# Mutating a nanobody against a bacterial DNA polymerase

The target was a bacterial DNA-directed DNA polymerase, possibly just one domain of it.

Target sequence: MIEKLCILDIETTGFEPENSEILELYILKVADNEIIDEFYSLFKPNQKIENSNIHGITDEKVENAPTFQEMDNEITNFVEDTILVGHNINYFDLKFLNYYLQKPLKNKTIDTVQLSRKKLNEKVKNHKLITIAEYFDVSKPTHSAKDDVITTFEIYKKLSSIE

The site combined a helical surface rich in positive charge, a nearby strand and several loops. The binder was a nanobody (VHH), numbered here sequentially rather than by an antibody scheme.

Starting nanobody: QVQLVETGGGLVQAGGSLRLSCAASGNTYNIVFMGWYRQAPGKQRELVAAILSTGKIDYADSVQGRFTISRDNAKNAVYLQMNSLTPEDTAVYFCNAVSEDPEIPGVFYDYWGQGTQVTVSS

Modelled complex:
């Protein structure tokens, strides 16, 4: 059976969902290592954006974006029956997504931090996305959700090919 | 289905040492990592040290050379010797165990202890 993956990344107004909101979500859907679909959205927060120097998302950029709640069903349907892939996904991205979604996602996950710990232990100084990207000489993350998903997918493929 | 019990936390003066212990019980045969994370008030939980079932070790930069992790595979226990403690090491320390799905490589499950407070006074 071919497992479908959703590689995803979010940008947020901060680190904790209790006082921060999701600003950007990109999801790349993959089957048999081939891209078959994608989802992208910006979201209009209820709070002022104070960290735009990190991710480039300003209040102006999200002025006409939907709210996260308006996109709930589309996000949930898009990832249905897939394995979620992300860098630190279990402790960052899913923490935010499950805080704001009406129903928590119950998908199995592949966290590329943990995969890197298994496959590259003692070969890299840390398991940050940029460190792993440099190790494999693949595209570097930029704090853009799309770019960071592309990087995550590339390192996932490299890590998975190591026995 | 893995239960983790931490011991060894407490109050210590700067420059001092503590040893944390964590024992795993339950369905432990698929565990690929054990280790320690910590969380200071207002900060995210961060890795301190992890040890693979193979014996390979991963340390955070901030603790390299001061902390030593070890594992007793027969007891499914992990230990953290913490030396040269500073007030910046003050946090709740959580034992972590990671198992791998027996059928889907790369799918991992995290298990957490309740945490033990470490307080380093100046």
């Amino acid at each position: 059976m071919i497992e479908k993956l959703c590689i995803l990344d979010i940008e947020t107004t901060g680190f904790e969902p209790e006082n921060s909101e999701i600003l950007e979500l990109y999801i790349l859907k993959v089957a048999d290592n081939e891209i078959i679909d994608e989802f992208y959205s910006l979201f209009k927060p209820n709070q002022k954006i104070e960290n735009s120097n990190i991710h480039g998302i300003t209040d102006e950029k999200v002025e006409n974006a939907p709210t996260f709640q308006e996109m709930d069903n589309e996000i949930t349907n898009f990832v249905e029956d897939t394995i979620l892939v992300g860098h630190n996904i279990n402790y960052f991205d899913l923490k935010f997504l499950n805080y704001y979604l009406q129903k928590p996602l119950k998908n199995k996950t592949i966290d590329t931090v943990q995969l890197s710990r298994k496959k590259l232990n003692e070969k890299v100084k840390n398991h940050k996305l940029i460190t792993i990207a440099e190790y494999f000489d693949v595209s570097k993350p930029t704090h853009s959700a799309k770019d960071d998903v592309i990087t995550t997918f590339e390192i996932y493929k490299k890590l998975s090919s190591i026995e | 289905q893995v239960q983790l019990v931490e011991t060894g936390g407490g109050l210590v003066q700067a420059g001092g040492s503590l040893r944390l212990s964590c024992a795993a019980s339950g369905n432990t045969y698929n565990i690929v990592f054990m280790g320690w994370y910590r969380q200071a008030p207002g900060k995210q939980r961060e890795l301190v040290a992890a040890i693979l079932s193979t014996g390979k070790i991963d340390y955070a930069d901030s603790v390299q050379g001061r902390f030593t992790i070890s594992r007793d595979n027969a007891k499914n226990a992990v230990y953290l010797q913490m030396n040269s403690l500073t007030p910046e090491d003050t946090a709740v320390y959580f034992c972590n165990a990671v198992s791998e799905d027996p059928e889907i490589p790369g799918v991992f499950y995290d298990y957490w202890g309740q945490g033990t407070q470490v307080t380093v006074s100046s």

At the start, CDR1 and CDR2 faced target R117, K118, N121 and E122. CDR3 lay across target K108, I110, Q114 and L115, while the framework reached target F15 and Y91. All structures and outcomes were computed, and none was checked by experiment. Each round made one mutation in the current lead, the best design up to that point.

## Round 1: L52→M

Binder L52, in CDR2, rested against target N121. Replacing it with methionine left the ranking essentially unchanged, and the mutation was not kept. M52 touched the same asparagine, while binder I104 lost contact with target K108. One flexible hydrophobic side chain apparently served about as well as the other.

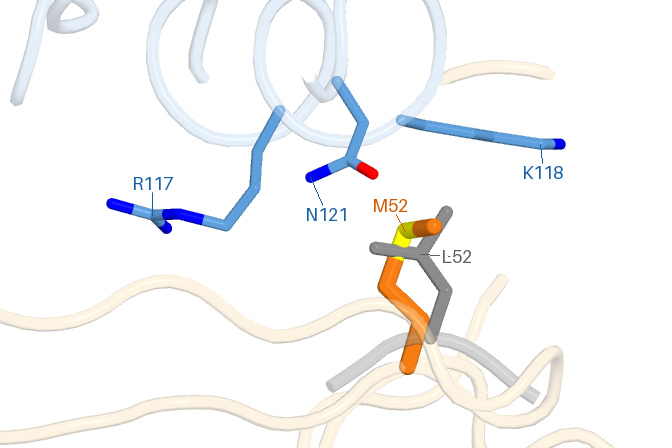
L52→M near target R117, K118 and N121, with the old side chain gray, the new one orange and target residues blue. Throughout, dashed lines are the polar contacts of just the one model drawn; only those that persist from model to model count as bonds in the text.

## Round 2: D58→N

In CDR2, D58 formed a salt bridge with target R117 and a hydrogen bond to target H127. Asparagine brought a large predicted loss and was discarded. The variant could not be placed reliably on the target. Since asparagine is similar in shape but neutral, the negative charge was probably what mattered.

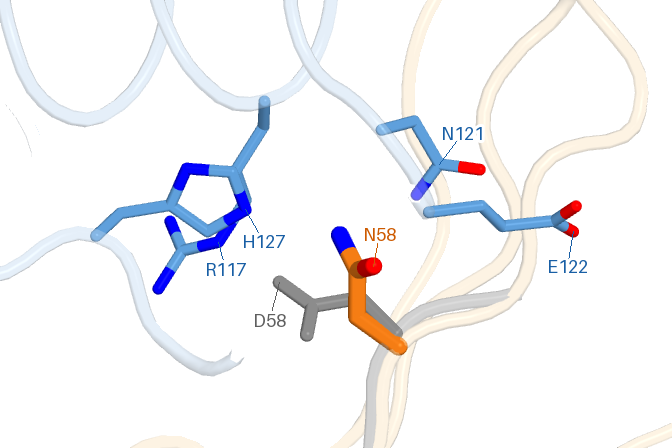
D58→N laid onto the earlier design's pose, with target R117, N121, E122 and H127.

## Round 3: F33→R

The ring of F33, in CDR1, lay against target R117 and K118. With arginine there, the design ranked far worse and was dropped. No dependable pose emerged, but a positive side chain would likely be repelled by both basic neighbours.

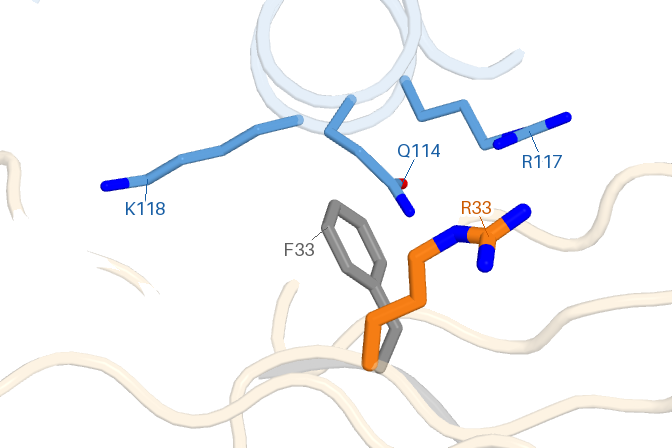
F33→R overlaid on the earlier pose, beside target Q114, R117 and K118.

## Round 4: D101→E

D101, in CDR3, made a salt bridge with target K108. Lengthening it to glutamate gave neither a predicted gain nor a loss, so the current lead stood.

E101 kept the bridge, suggesting that charge mattered more than reach. Elsewhere, binder Q39 gained a hydrogen bond to target E16 and binder R45 met target Y91, while binder F108 and D110 let go of target K118 and Y91, respectively.

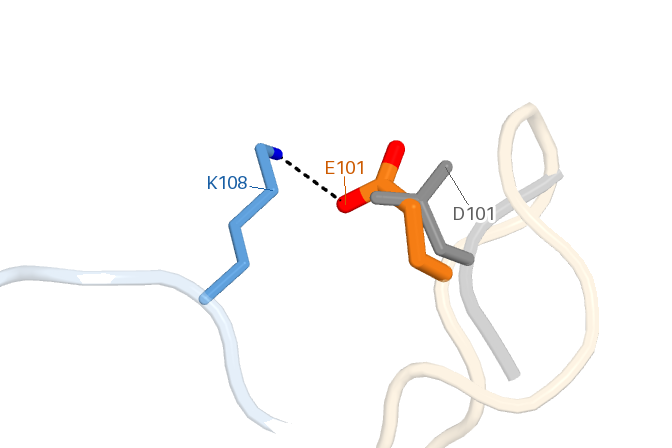
D101→E with target K108.

## Round 5: L52→S

This mutation exchanged the CDR2 leucine touching target N121 for a small, polar serine. The variant ranked level with the current lead and was not adopted. S52 had no persistent target contact, and binder W112 lost its hydrogen bond to target Y91. The leucine's contact therefore seemed dispensable.

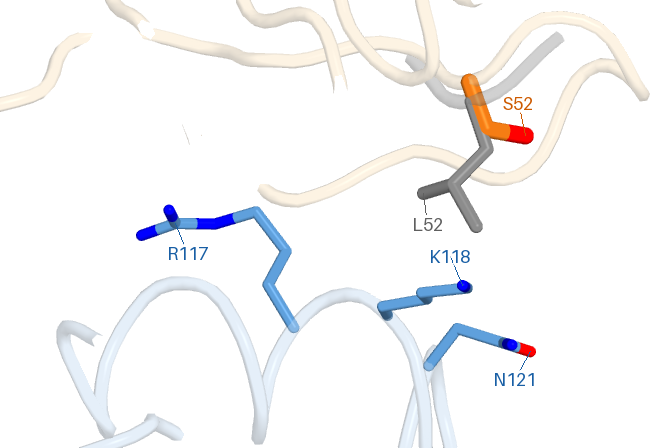
L52→S near target R117, K118 and N121.

## Round 6: V107→K

V107, in CDR3, sat against target K108 and I110. The lysine variant was predicted to bind much more weakly, and valine stayed. Its placement was too uncertain to read contacts from. Lysine plausibly put like charge beside K108 while removing a compact partner for I110.

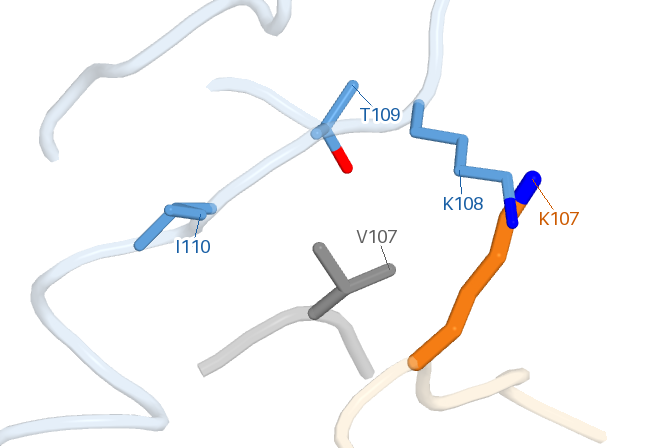
V107→K laid onto the earlier pose, with target K108, T109 and I110.

## Round 7: F108→Y

The CDR3 residue F108 nestled among target Q114, L115 and K118. Tyrosine underperformed badly in silico and was set aside. It gave no trustworthy pose. The only addition was a hydroxyl, which may have lacked room or a hydrogen-bonding partner.

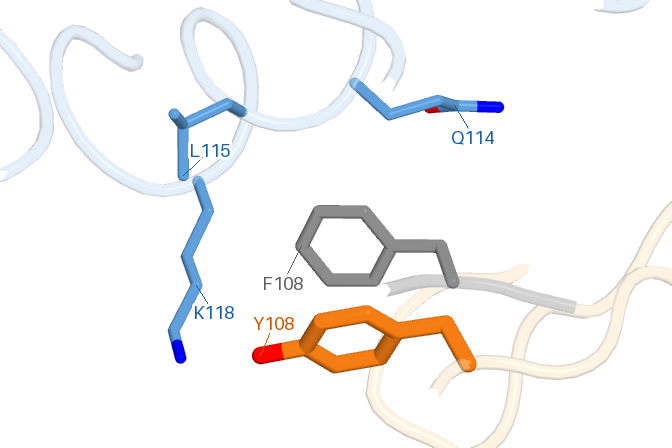
F108→Y superimposed on the earlier pose, among target Q114, L115 and K118.

## Round 8: P105→Y

P105, in CDR3, only grazed target I110. Changing it to tyrosine produced a predicted loss, so proline remained.

Y105 reached target L115, K119 and S160 and hydrogen-bonded to K119. However, binder F108 lost contact with target K118, and binder W112 lost its hydrogen bond to target Y91. The new contacts may not have repaid those losses, or the removal of proline's restraint on the loop.

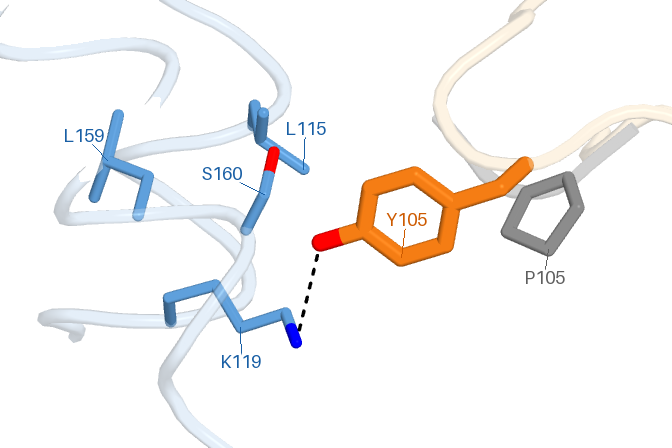
P105→Y with target L115, K119, L159 and S160.

## Round 9: G106→M

G106, in CDR3, made only glancing contact with target T109, I110 and L115. With methionine in its place, the nanobody was predicted to bind more tightly and became the current lead.

M106 settled against target I110, L115, Y156 and S160, probably covering a largely hydrophobic patch that glycine left open. Binder Q39 gained a hydrogen bond to target E16, binder R45 met target Y91, and the backbone of binder F108 bonded to target N90. Binder F108 and D110 lost their contacts with target K118 and Y91, respectively. Most of these secondary shifts had also accompanied D101→E without benefit, which pointed toward methionine's own packing as the cause.

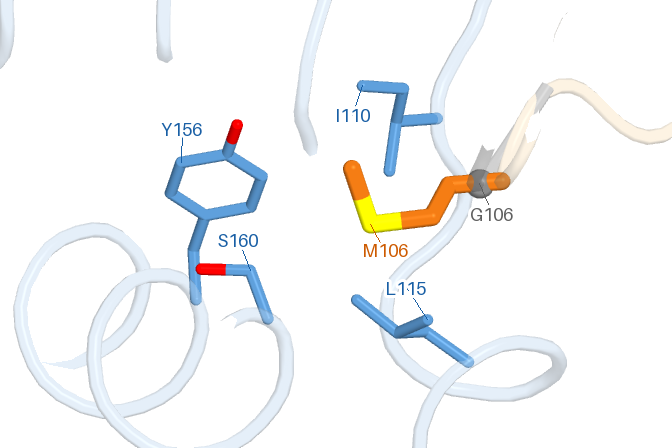
G106→M with target I110, L115, Y156 and S160.

## Round 10: F33→G

In the current lead, F33 of CDR1 leaned on target R117. Removing its side chain with glycine caused a large predicted loss, and the mutation was rejected. The complex could not be modelled with confidence. Because glycine added no charge, the ring itself seemed important, whether for packing or for supporting the loop.

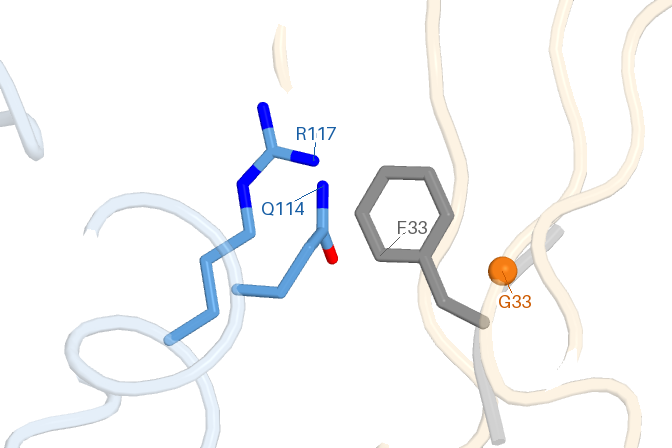
F33→G near target Q114 and R117.

## Round 11: Y109→W

Y109, in CDR3, hydrogen-bonded to target K108. The tryptophan variant ranked worse and was not carried forward. W109 still touched the lysine but made no hydrogen bond. Tyrosine's hydroxyl can accept a bond from lysine whereas the indole NH cannot, a likely source of the difference.

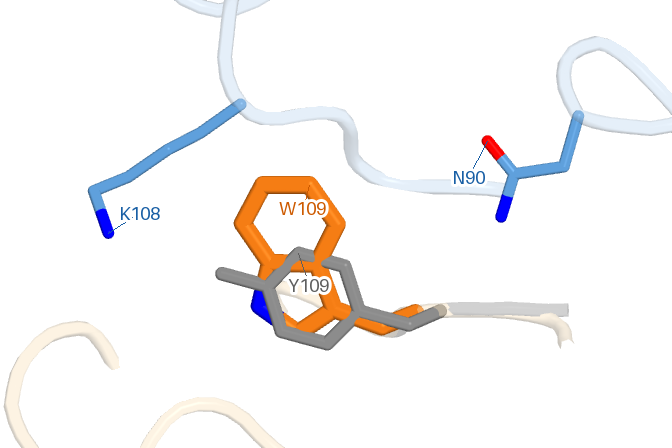
Y109→W beside target N90 and K108.

## Round 12: D110→R

D110, in CDR3, touched and hydrogen-bonded to target N90, while lying close to the like-charged target D111. Reversing its charge with arginine left the design ranking far worse, so aspartate was retained. No reliable pose was found. Any attraction to D111 was perhaps outweighed by arginine's bulk, a lost hydrogen bond or repulsion from target R117.

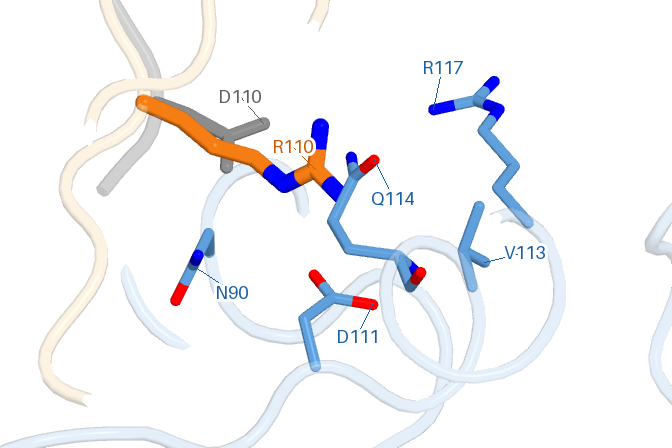
D110→R laid onto the earlier pose, with target N90, D111, V113, Q114 and R117.

## Round 13: L52→A

By now, L52 of CDR2 merely brushed target R117 and N121. Trimmed to alanine, the design outperformed the current lead in silico and replaced it, carrying G106→M/L52→A.

A52 had no lasting target contact. The salt bridge from binder D58 to target R117, seen in the starting design, reappeared, while binder Y37 lost its hydrogen bond to that arginine. A smaller neighbour may have let R117 settle toward D58. Size alone was not a proven explanation, since serine had made no difference, though it was tested before M106 was present.

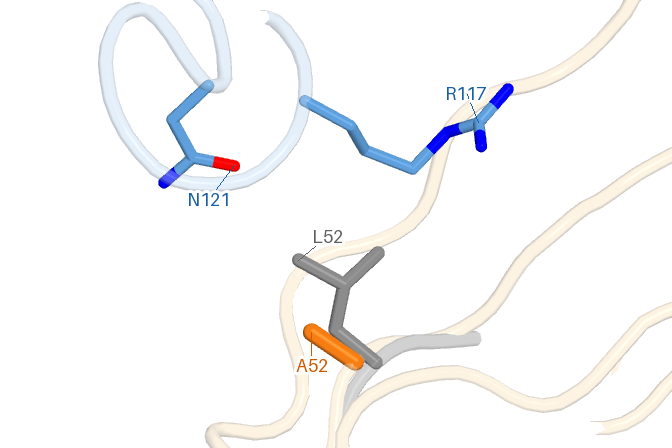
L52→A near target R117 and N121.

## Round 14: F33→Y

F33 of CDR1 contacted both target R117 and K118 in the current lead. Adding a hydroxyl to make tyrosine led to much weaker predicted binding, and phenylalanine stayed. With no credible pose, contacts could not explain the result. Together with the arginine and glycine variants, it suggested a need for a nonpolar ring of closely matched size.

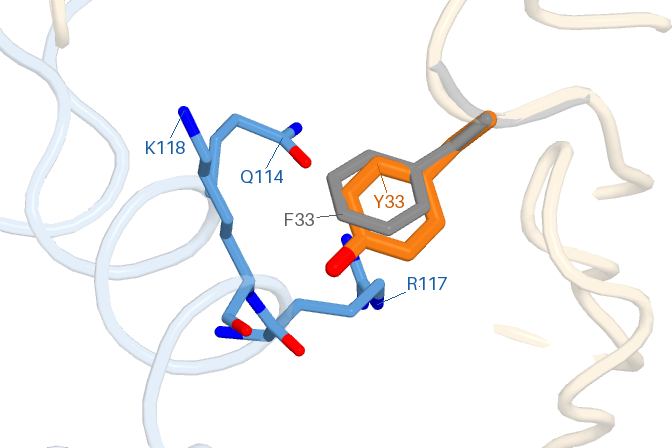
F33→Y overlaid on the earlier pose, with target Q114, R117 and K118.

## Round 15: D110→S

Binder D110 now hydrogen-bonded to target N90 and Q114, still near target D111. Serine underperformed in silico and was not kept. S110 held no stable target contact, probably because it was too short. Aspartate's hydrogen bonds appeared to be worth more than relief from the nearby like charge.

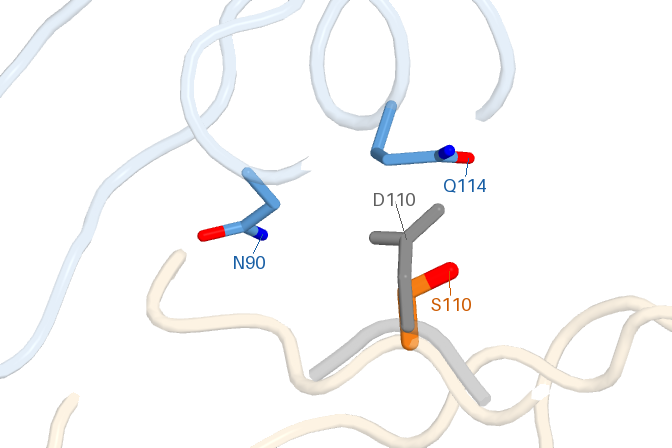
D110→S with target N90 and Q114.

## Round 16: M106→G

M106, in CDR3, lay against target I110, L115, Y156 and S160. Returning it to glycine gave a large predicted loss, so methionine was retained.

G106 only skimmed target T109, I110, D111 and L115. Binder F108 lost its backbone hydrogen bonds to target N90 and T109, binder V107 shifted from target T109 to I110, and binder Y37 met target Y91. Methionine thus seemed both to cover the patch and to hold the neighbouring backbone in register.

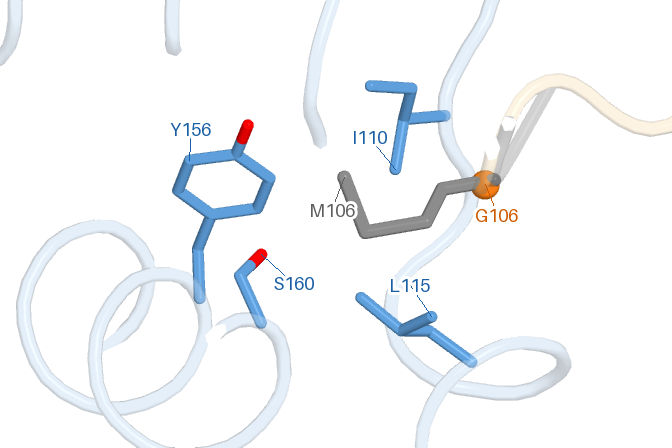
M106→G among target I110, L115, Y156 and S160.

## Round 17: Y109→E

This mutation put glutamate in place of the CDR3 tyrosine that hydrogen-bonded to target K108. The variant ranked far worse, leaving the current lead unchanged. Although glutamate could in principle pair with lysine, no convincing pose resulted. Considering tryptophan too, the position may have needed tyrosine's particular combination of ring and hydroxyl.

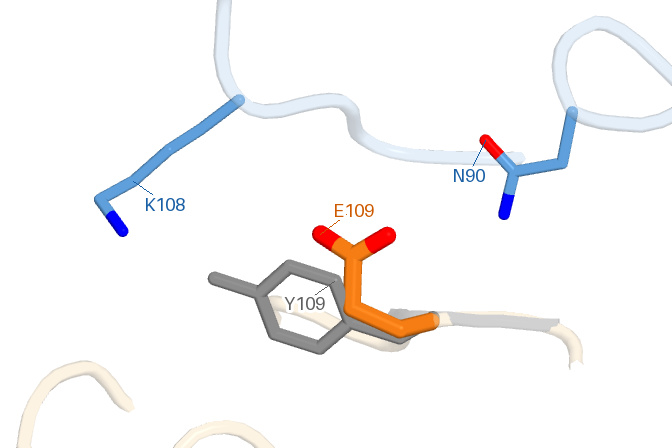
Y109→E laid onto the earlier pose, beside target N90 and K108.

## The overall best design

The best design carried L52→A/G106→M. It ranked far better than the starting nanobody, and its interface was predicted with moderate confidence.

Final nanobody: QVQLVETGGGLVQAGGSLRLSCAASGNTYNIVFMGWYRQAPGKQRELVAAIASTGKIDYADSVQGRFTISRDNAKNAVYLQMNSLTPEDTAVYFCNAVSEDPEIPMVFYDYWGQGTQVTVSS

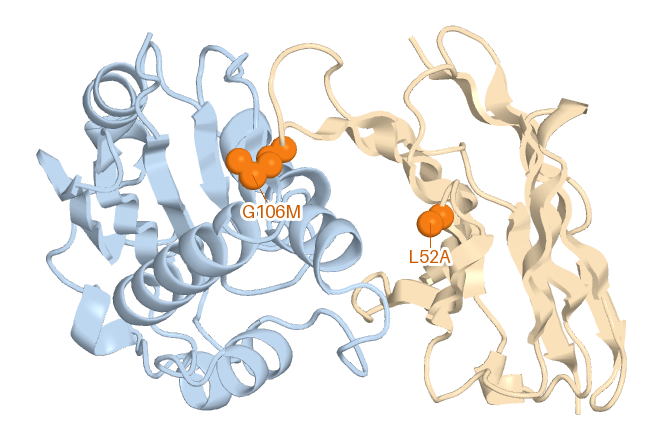
The whole final complex, with the target pale blue, the binder pale orange and the side chains changed by L52→A/G106→M as orange spheres.

## What this target wants from a binder

The predictions favored a CDR3 that fitted closely between the target's strand and helix. That meant a long hydrophobic methionine at binder position 106 against target I110, L115 and Y156, a compact valine at 107, and phenylalanine at 108 against target Q114 and L115, with its backbone bonded to target N90 and T109. In CDR1, phenylalanine at 33 was preferred against target R117 and K118 over every replacement tried.

Around this core, the predictions favored specific polar partners: binder D58 for target R117, binder Y109 for target K108, and binder D110 for target N90 and Q114. Either acidic residue served at binder position 101. Position 52 needed no target contact and did best as alanine alongside M106. The salt bridge from binder E100 to target K118 and the framework contacts with target F15, E16 and Y91 were present in the model but never directly tested.

The changes to avoid, by these predictions, were positive charge at binder positions 33, 107 and 110, neutralizing D58 or D110, and adding a hydroxyl to F33 or F108. Glycine at 33 or 106, tyrosine at 105, and tryptophan or glutamate at 109 were also disfavored.